The target was the head-tail adaptor protein from Erysipelotrichaceae.

Target sequence: MEGEVPVRYDTRVELIHQEPGAYDPLTGNYADAVEVSKTVWADVTDTGLQEKALIGGKAGEDSRTVRLQQKPDFQFEKVCIDGKLYQIDTVRRYRIRETLYVSRVST

Starting minibinder sequence: DSRIEYIFRKVIEEIANGERASNQLYAVRSLDKLSKSELDYFYKLFDDAKNDLKKKGAPKRALIQLDIILDNIQEAIDEQ

Here is the predicted structure of the unmutated complex.
Amino acid sequence: MEGEVPVRYDTRVELIHQEPGAYDPLTGNYADAVEVSKTVWADVTDTGLQEKALIGGKAGEDSRTVRLQQKPDFQFEKVCIDGKLYQIDTVRRYRIRETLYVSRVST
Amino acid sequence: DSRIEYIFRKVIEEIANGERASNQLYAVRSLDKLSKSELDYFYKLFDDAKNDLKKKGAPKRALIQLDIILDNIQEAIDEQ
């Protein structure tokens, strides 16, 4: 249950959708994937150890909890926060809102 | 709707294989478009998958992920 700290939706987050590239020269089709993005305002906090345990997350992982004020009408698979790319691990839906648990895409 | 069922079954498969459920967001988003009978069907589908994976000794993370999806489906049922 949330509720003790006000949620302020004051962080810009890019919601990122990847479409397959139109043409791949090896097969006569284009190969490069195309990214389309939409920026939304969200509440973003570090995912704490207790919260990670509740969702099956890993300690030491760069994880964020992204709270969306509304369910975006935009398909996406990854998010970008402060120039860093995150992948979606878990989603909790609520009547109006969504919470995304995301972890850093490393390499 | 065969497309939606394919997506939900894909999510189960991804969780069972220890993969990130790349289709999870799409599946969860589609819950708002389903009838009560469809929601009940998918709830049973995931509950059966959880019980099966539990019998097979699946990692705790997989079972937690299935529980979260079951919670998402239950919330959608409660909203109907």

Every structure and outcome here was computed, with no affinity measurement behind it.

The first mutant changed the binder's serine 2 to proline and glutamate 75 to aspartate. It was more likely to bind, by the model, and became the incumbent. Position 2 stayed clear of the target. On helix 4, Glu75 had only grazed target Arg93, whereas the shorter Asp75 formed a salt bridge with target Arg92, which lost its bridge to binder Asp71. Binder Asn72 also gained hydrogen bonds to both arginines, so better polar pairing may explain the gain.

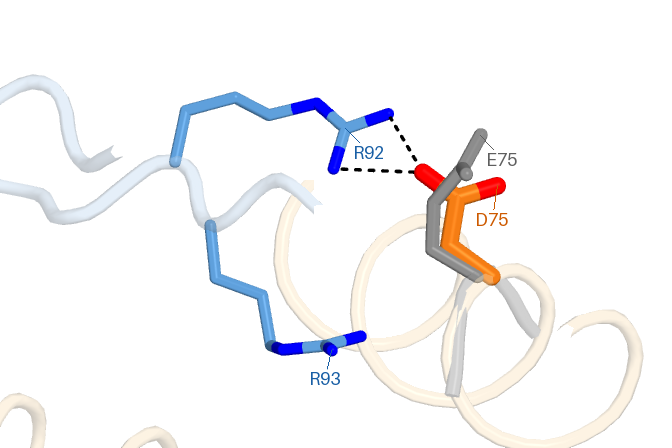
Glutamate 75 to aspartate beside target Arg92 and Arg93, with the old side chain gray, the new one orange and target residues blue. Dashes in these pictures mark polar contacts in a single prediction; a bond that most other predictions lack is treated as absent in the text.

Changing asparagine 72 to phenylalanine and alanine 76 to lysine was predicted to be very harmful, and no reliable complex emerged. Binder Asn72 had hydrogen-bonded to the backbone of target Val91 and Arg93, which a phenyl ring cannot do. Lys76 may also have brought unwelcome positive charge toward target Arg93.

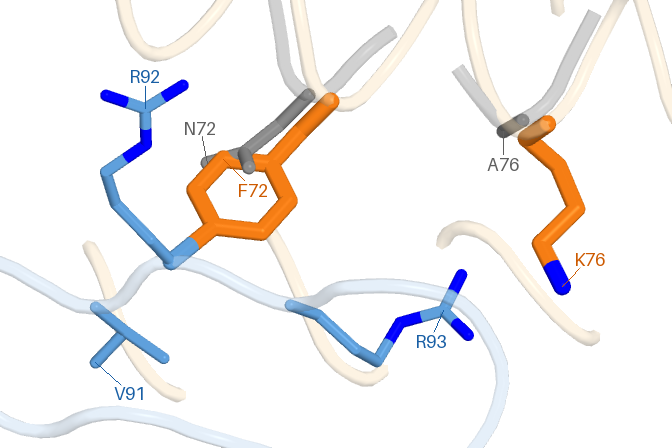
Asparagine 72 to phenylalanine and alanine 76 to lysine, with target Val91, Arg92 and Arg93.

With tyrosine 26 to glutamine and isoleucine 68 to glutamine, the binder was much less likely to bind, by the model. On helix 2, Tyr26 had rested against target Gln75, while on helix 4, Ile68 had packed against target Ile55 and Thr90. Both glutamines made only glancing contact, suggesting that flexible polar chains filled these spaces poorly.

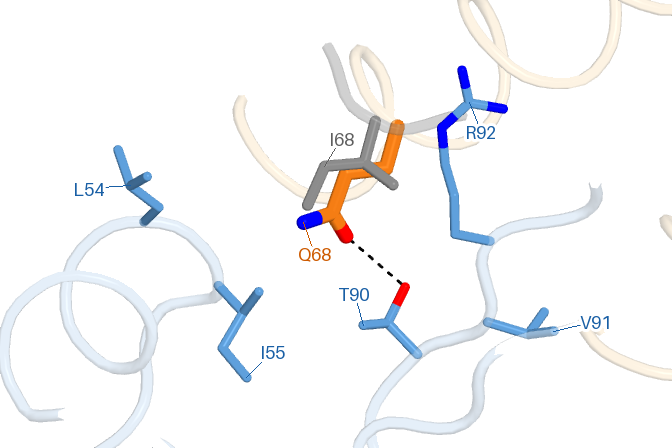
Isoleucine 68 to glutamine, with target Leu54, Ile55 and Thr90.

The next mutant combined leucine 25 to tyrosine, leucine 31 to isoleucine, aspartate 71 to isoleucine and aspartate 75 to tyrosine. The set was predicted to be severely damaging and left the binder's placement uncertain. Binder Leu25 had nestled against target Phe76 and Val91, where tyrosine may have been too bulky. Removing both aspartates also took negative charge away from target Arg92.

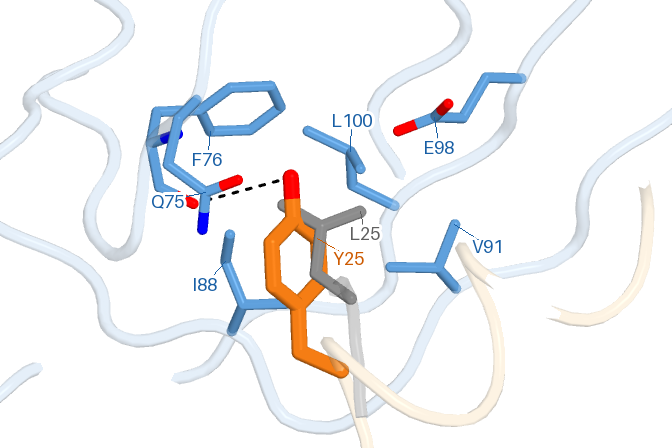
Leucine 25 to tyrosine, with target Phe76, Ile88 and Val91.

Arginine 20 to lysine together with arginine 29 to lysine was predicted to be strongly deleterious. Both lysines kept their salt bridges, to target Asp89 and Glu98 respectively. However, the binder's loop position 20 lost hydrogen bonds to target Gln87, Ile88 and Ser103, and position 29 lost packing against target Pro72 and Glu98. Charge alone was apparently insufficient: arginine's flat guanidinium group can reach more partners than lysine's amine.

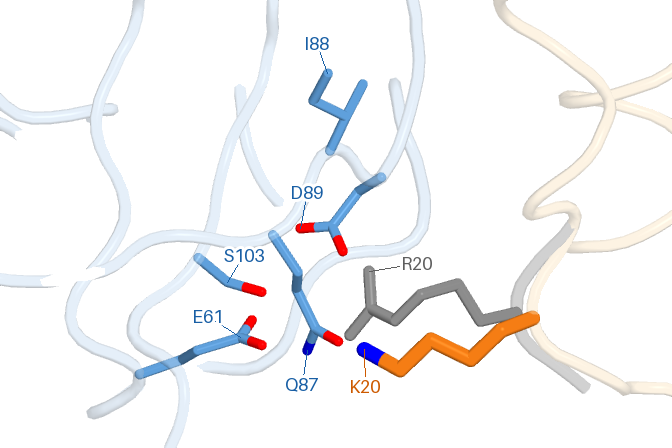
Arginine 20 to lysine, with target Gln87, Ile88, Asp89 and Ser103.

Replacing tyrosine 26 with phenylalanine and aspartate 75 with glutamine made the design far less likely to bind, by the model. Lacking the hydroxyl, binder Phe26 no longer held contact with target Gln75. The binder's new Gln75 traded the salt bridge to target Arg92 for packing and a backbone hydrogen bond at target Tyr94, and binder Asn72 lost the bonds it had gained earlier.

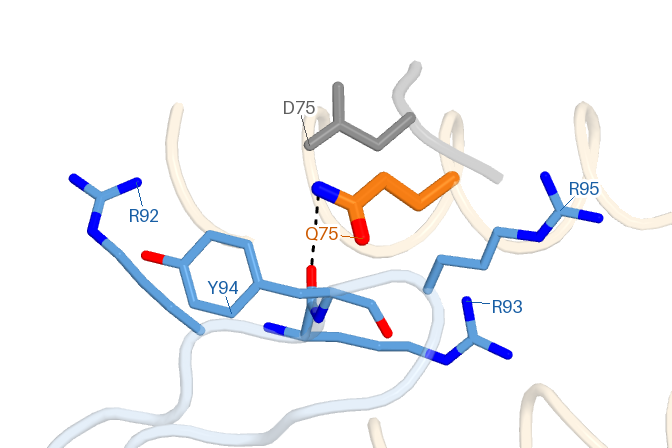
Aspartate 75 to glutamine, with target Arg92, Arg93 and Tyr94.

Arginine 29 to histidine, paired with isoleucine 68 to valine, was predicted to be beneficial, and this mutant became the incumbent. Binder His29, on helix 2, exchanged the salt bridge to target Glu98 for a hydrogen bond and packed against target Phe76. The smaller Val68 lost packing against target Ile55 and Thr90, while binder Asn72 settled against target Arg92. A compact ring may have suited position 29, though the valine could also have helped.

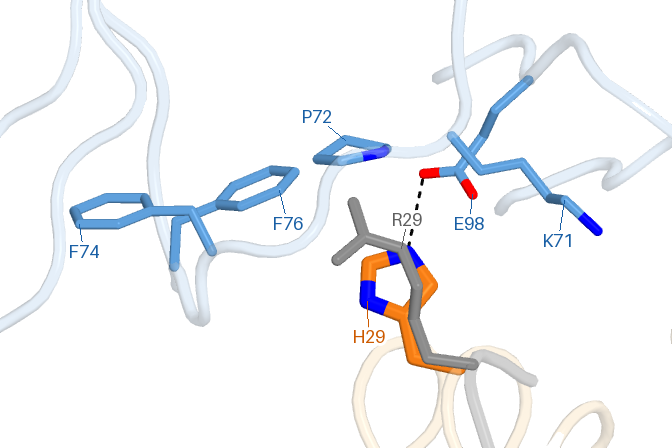
Arginine 29 to histidine, with target Pro72, Phe76 and Glu98.

Glutamine 24 to methionine and arginine 61 to phenylalanine were together predicted to be very damaging. Binder Gln24 had hydrogen-bonded to target Thr90 and the backbone of target Asp89 and Val91, and methionine kept none of these bonds. On helix 4, Phe61 gave up a backbone hydrogen bond to target Gly56, but packed against target Ile55 and removed a positive charge near target Lys58. The losses at position 24 seemed the likelier cause.

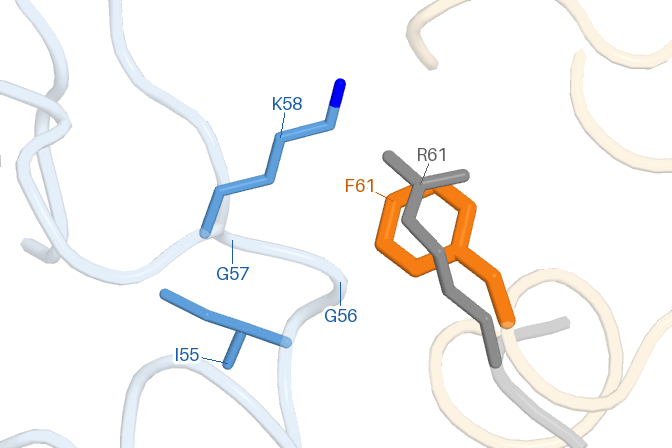
Arginine 61 to phenylalanine, with target Ile55, Gly56 and Lys58.

Another mutant carried alanine 21 to glycine, phenylalanine 42 to tyrosine, arginine 61 to phenylalanine and glutamine 65 to leucine. It was predicted to be advantageous and took over as the incumbent. Binder Phe61 again lay against target Ile55 and Gly56, while Leu65 swapped a backbone hydrogen bond to target Gly56 for packing against target Ile55 and Thr90. Binder Gly21 only brushed target Ile88, and Tyr42 made no lasting contact. Nonpolar cover over target Ile55 plausibly helped, although no replacement was tested alone.

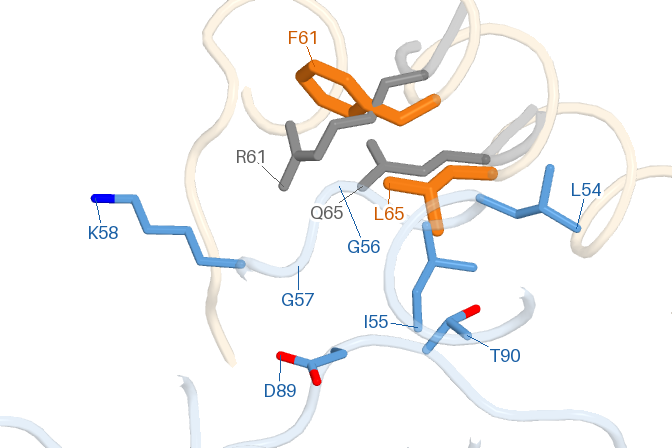
Arginine 61 to phenylalanine and glutamine 65 to leucine, with target Ile55, Gly56 and Thr90.

Tyrosine 26 to phenylalanine with leucine 65 to aspartate was predicted to be highly deleterious, yielding no dependable binding arrangement. In the incumbent, binder Tyr26 hydrogen-bonded to target Glu77, which phenylalanine's side chain cannot do. Asp65 would have put a charge against target Ile55, probably at the cost of shedding water without gaining a partner.

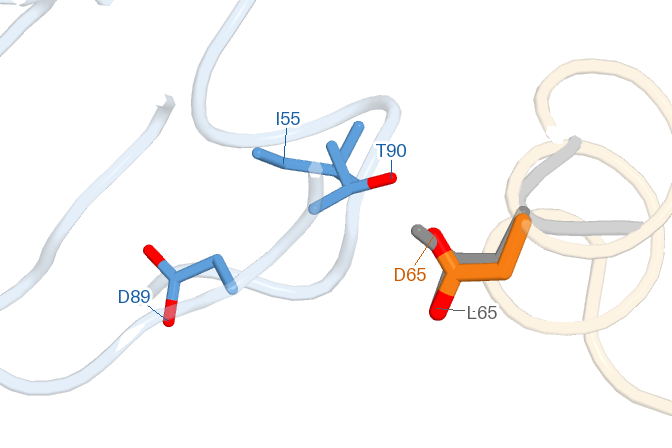
Leucine 65 to aspartate, laid onto the earlier design's pose, with target Ile55, Asp89 and Thr90.

Changing arginine 20 to glutamate and alanine 76 to serine left the design far less likely to bind, by the model, and without a trustworthy placement. Binder Arg20 had formed salt bridges with target Glu61 and Asp89, so reversing its charge probably turned attraction into repulsion. Binder Ala76 had scarcely reached target Arg93, making the serine a weaker suspect.

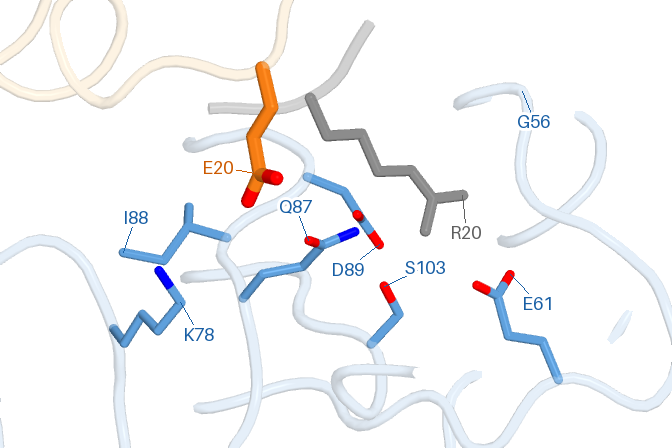
Arginine 20 to glutamate, with target Glu61, Gln87, Asp89 and Ser103.

Glycine 21 to alanine, glutamine 24 to glutamate, tyrosine 26 to glutamine and proline 59 to serine were jointly predicted to be very harmful. Binder Glu24 kept a hydrogen bond to target Thr90 but lost the one to the backbone of target Asp89, perhaps because a carboxylate has no hydrogen to donate. Binder Gln26 lost the packing and hydrogen bond at target Glu77. Neither Ala21 nor Ser59, both in binder loops, held contact with the target.

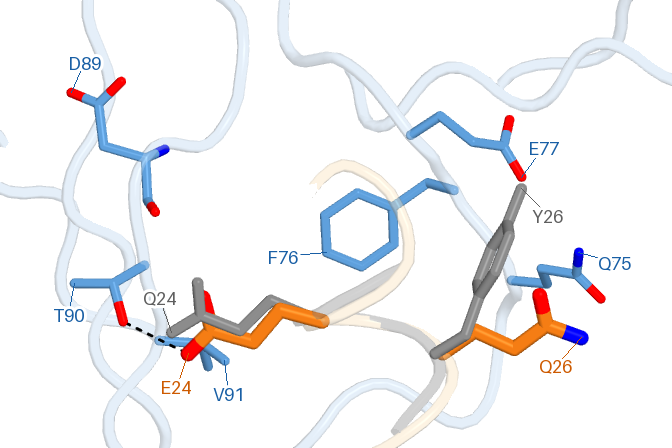
Glutamine 24 to glutamate and tyrosine 26 to glutamine, with target Gln75, Glu77, Asp89 and Thr90.

Histidine 29 to arginine and phenylalanine 61 to arginine restored two starting residues and were predicted to be strongly damaging. Binder Arg29 regained its salt bridge to target Glu98 but lost packing against target Phe76. Binder Arg61 hydrogen-bonded to the backbone of target Gly56 but left target Ile55. The restored polar bonds apparently did not make up for the lost ring packing.

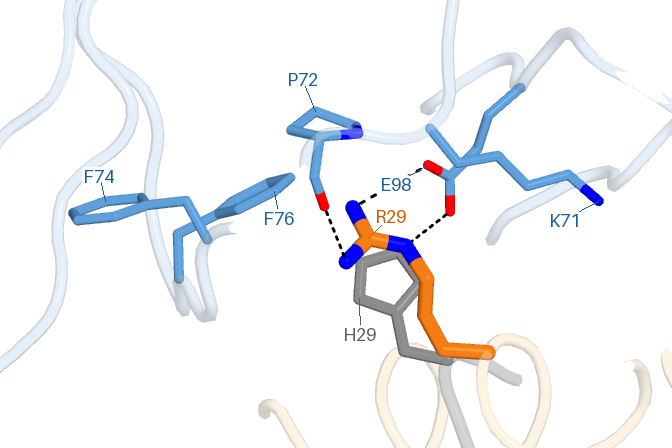
Histidine 29 to arginine, with target Pro72, Phe76 and Glu98.

The mutant with arginine 20 to tyrosine and asparagine 72 to glutamate was much less likely to bind, by the model, and had no well-defined position on the target. Binder Tyr20 could not form salt bridges with target Glu61 and Asp89. Binder Glu72 might have complemented the nearby target arginines, but it was longer than asparagine and lacked the amide that can both donate and accept backbone hydrogen bonds.

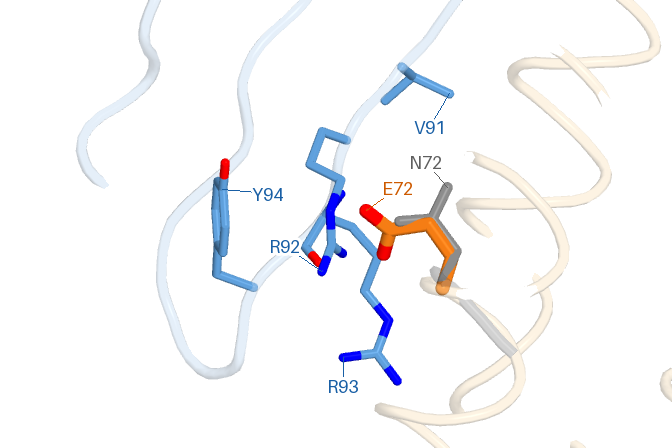
Asparagine 72 to glutamate, laid onto the earlier design's pose, with target Val91, Arg92 and Arg93.

Histidine 29 to isoleucine plus phenylalanine 61 to tyrosine was predicted to be severely deleterious, and no convincing complex formed. Binder Ile29 could not reproduce histidine's hydrogen bond to target Glu98, while Tyr61 added a hydroxyl to the ring that had covered target Ile55 and Gly56. The incumbent's contacts did not reveal which mattered more.

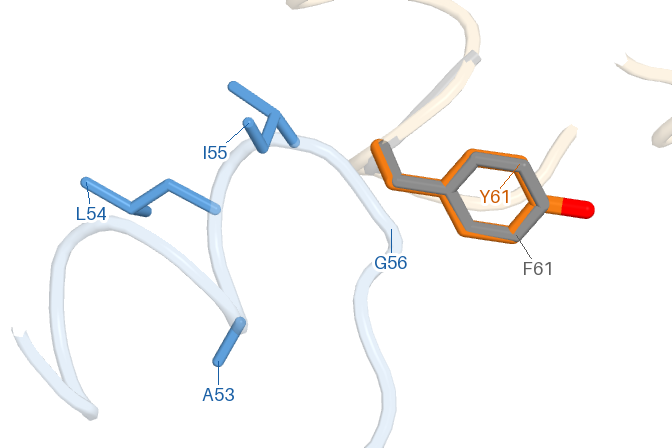
Phenylalanine 61 to tyrosine, with target Leu54, Ile55 and Gly56.

Serine 22 to arginine with tyrosine 26 to asparagine was predicted to be harmful, though less drastically. Binder Arg22, on helix 2, still packed against target Glu77 but brought its charge close to target Lys78. The short Asn26 lost hold of target Glu77 and merely skimmed target Gln75, again suggesting that this site suited tyrosine's reach and hydroxyl.

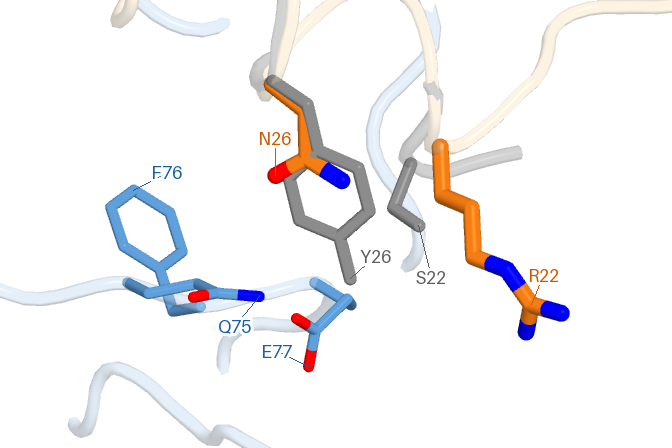
Tyrosine 26 to asparagine and serine 22 to arginine, with target Gln75, Phe76 and Glu77.

Histidine 29 to threonine, leucine 31 to arginine, aspartate 71 to lysine and glutamate 79 to methionine were predicted to be highly damaging as a group. The binder could not be placed reliably. Its new Arg31 and Lys71 added positive charge near target Arg93 and Arg92, and Met79 could not keep glutamate's salt bridge to target Arg93. Binder Thr29 also lacked the ring that had met target Pro72 and Phe76.

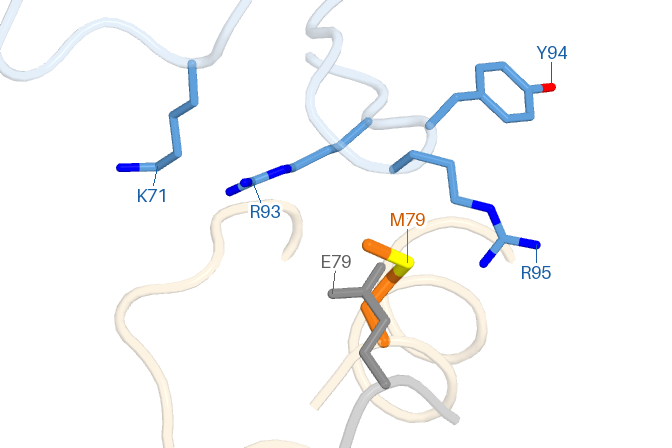
Glutamate 79 to methionine, with target Arg93, Tyr94 and Arg95.

With arginine 20 to lysine, histidine 29 to tryptophan, isoleucine 64 to methionine and aspartate 75 to glutamate, the design was far less likely to bind, by the model, and its docking was unresolved. Binder Lys20 and Glu75 preserved charge but altered the shapes that had paired with target Asp89 and Arg92. Binder Trp29 may have crowded histidine's site, and Met64 replaced a branched side chain that had packed against target Leu54.

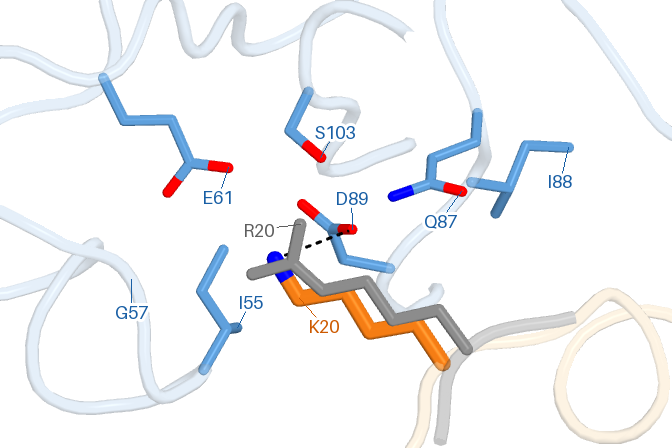
Arginine 20 to lysine, with target Glu61, Gln87, Asp89 and Ser103.

The best design overall was the ninth mutant, which was far more likely to bind than the starting design, by the model, and had a confidently predicted interface. It carried Pro2, Gly21, His29, Tyr42, Phe61, Leu65, Val68 and Asp75.

Final sequence: DPRIEYIFRKVIEEIANGERGSNQLYAVHSLDKLSKSELDYYYKLFDDAKNDLKKKGAPKFALILLDVILDNIQDAIDEQ

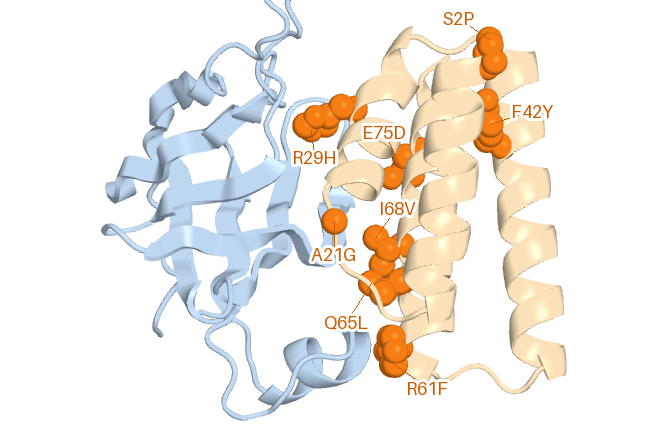
The whole final complex, with the target pale blue, the binder pale orange and the side chains that differ from the start as orange spheres.

Because replacements always came in groups, each preference remained an inference. The predictions favored arginine at binder position 20, between target Glu61 and Asp89, and amides at positions 24 and 72 to hydrogen-bond with the backbone of the target strand from Asp89 to Arg93. Along helix 2, they favored leucine at 25 against target Phe76, Ile88 and Val91, tyrosine at 26 against target Gln75 and Glu77, and histidine at 29 beside target Phe76 and Glu98. Binder Val28 and Asp32, never varied, supplied packing against target Val91 and salt bridges to target Lys71 and Arg93, respectively.

On helix 4, the predictions favored nonpolar Phe61, Ile64 and Leu65 over target Leu54 and Ile55, a small nonpolar residue at 68, and acidic Asp75 and Glu79 facing target Arg92 and Arg93. They disfavored designs that put charge against the nonpolar patch, added positive residues near the target's arginines or gave up the amides' backbone bonds. Even conservative replacements, such as lysine for binder Arg20 or phenylalanine for binder Tyr26, appeared only in mutants predicted to bind much less well.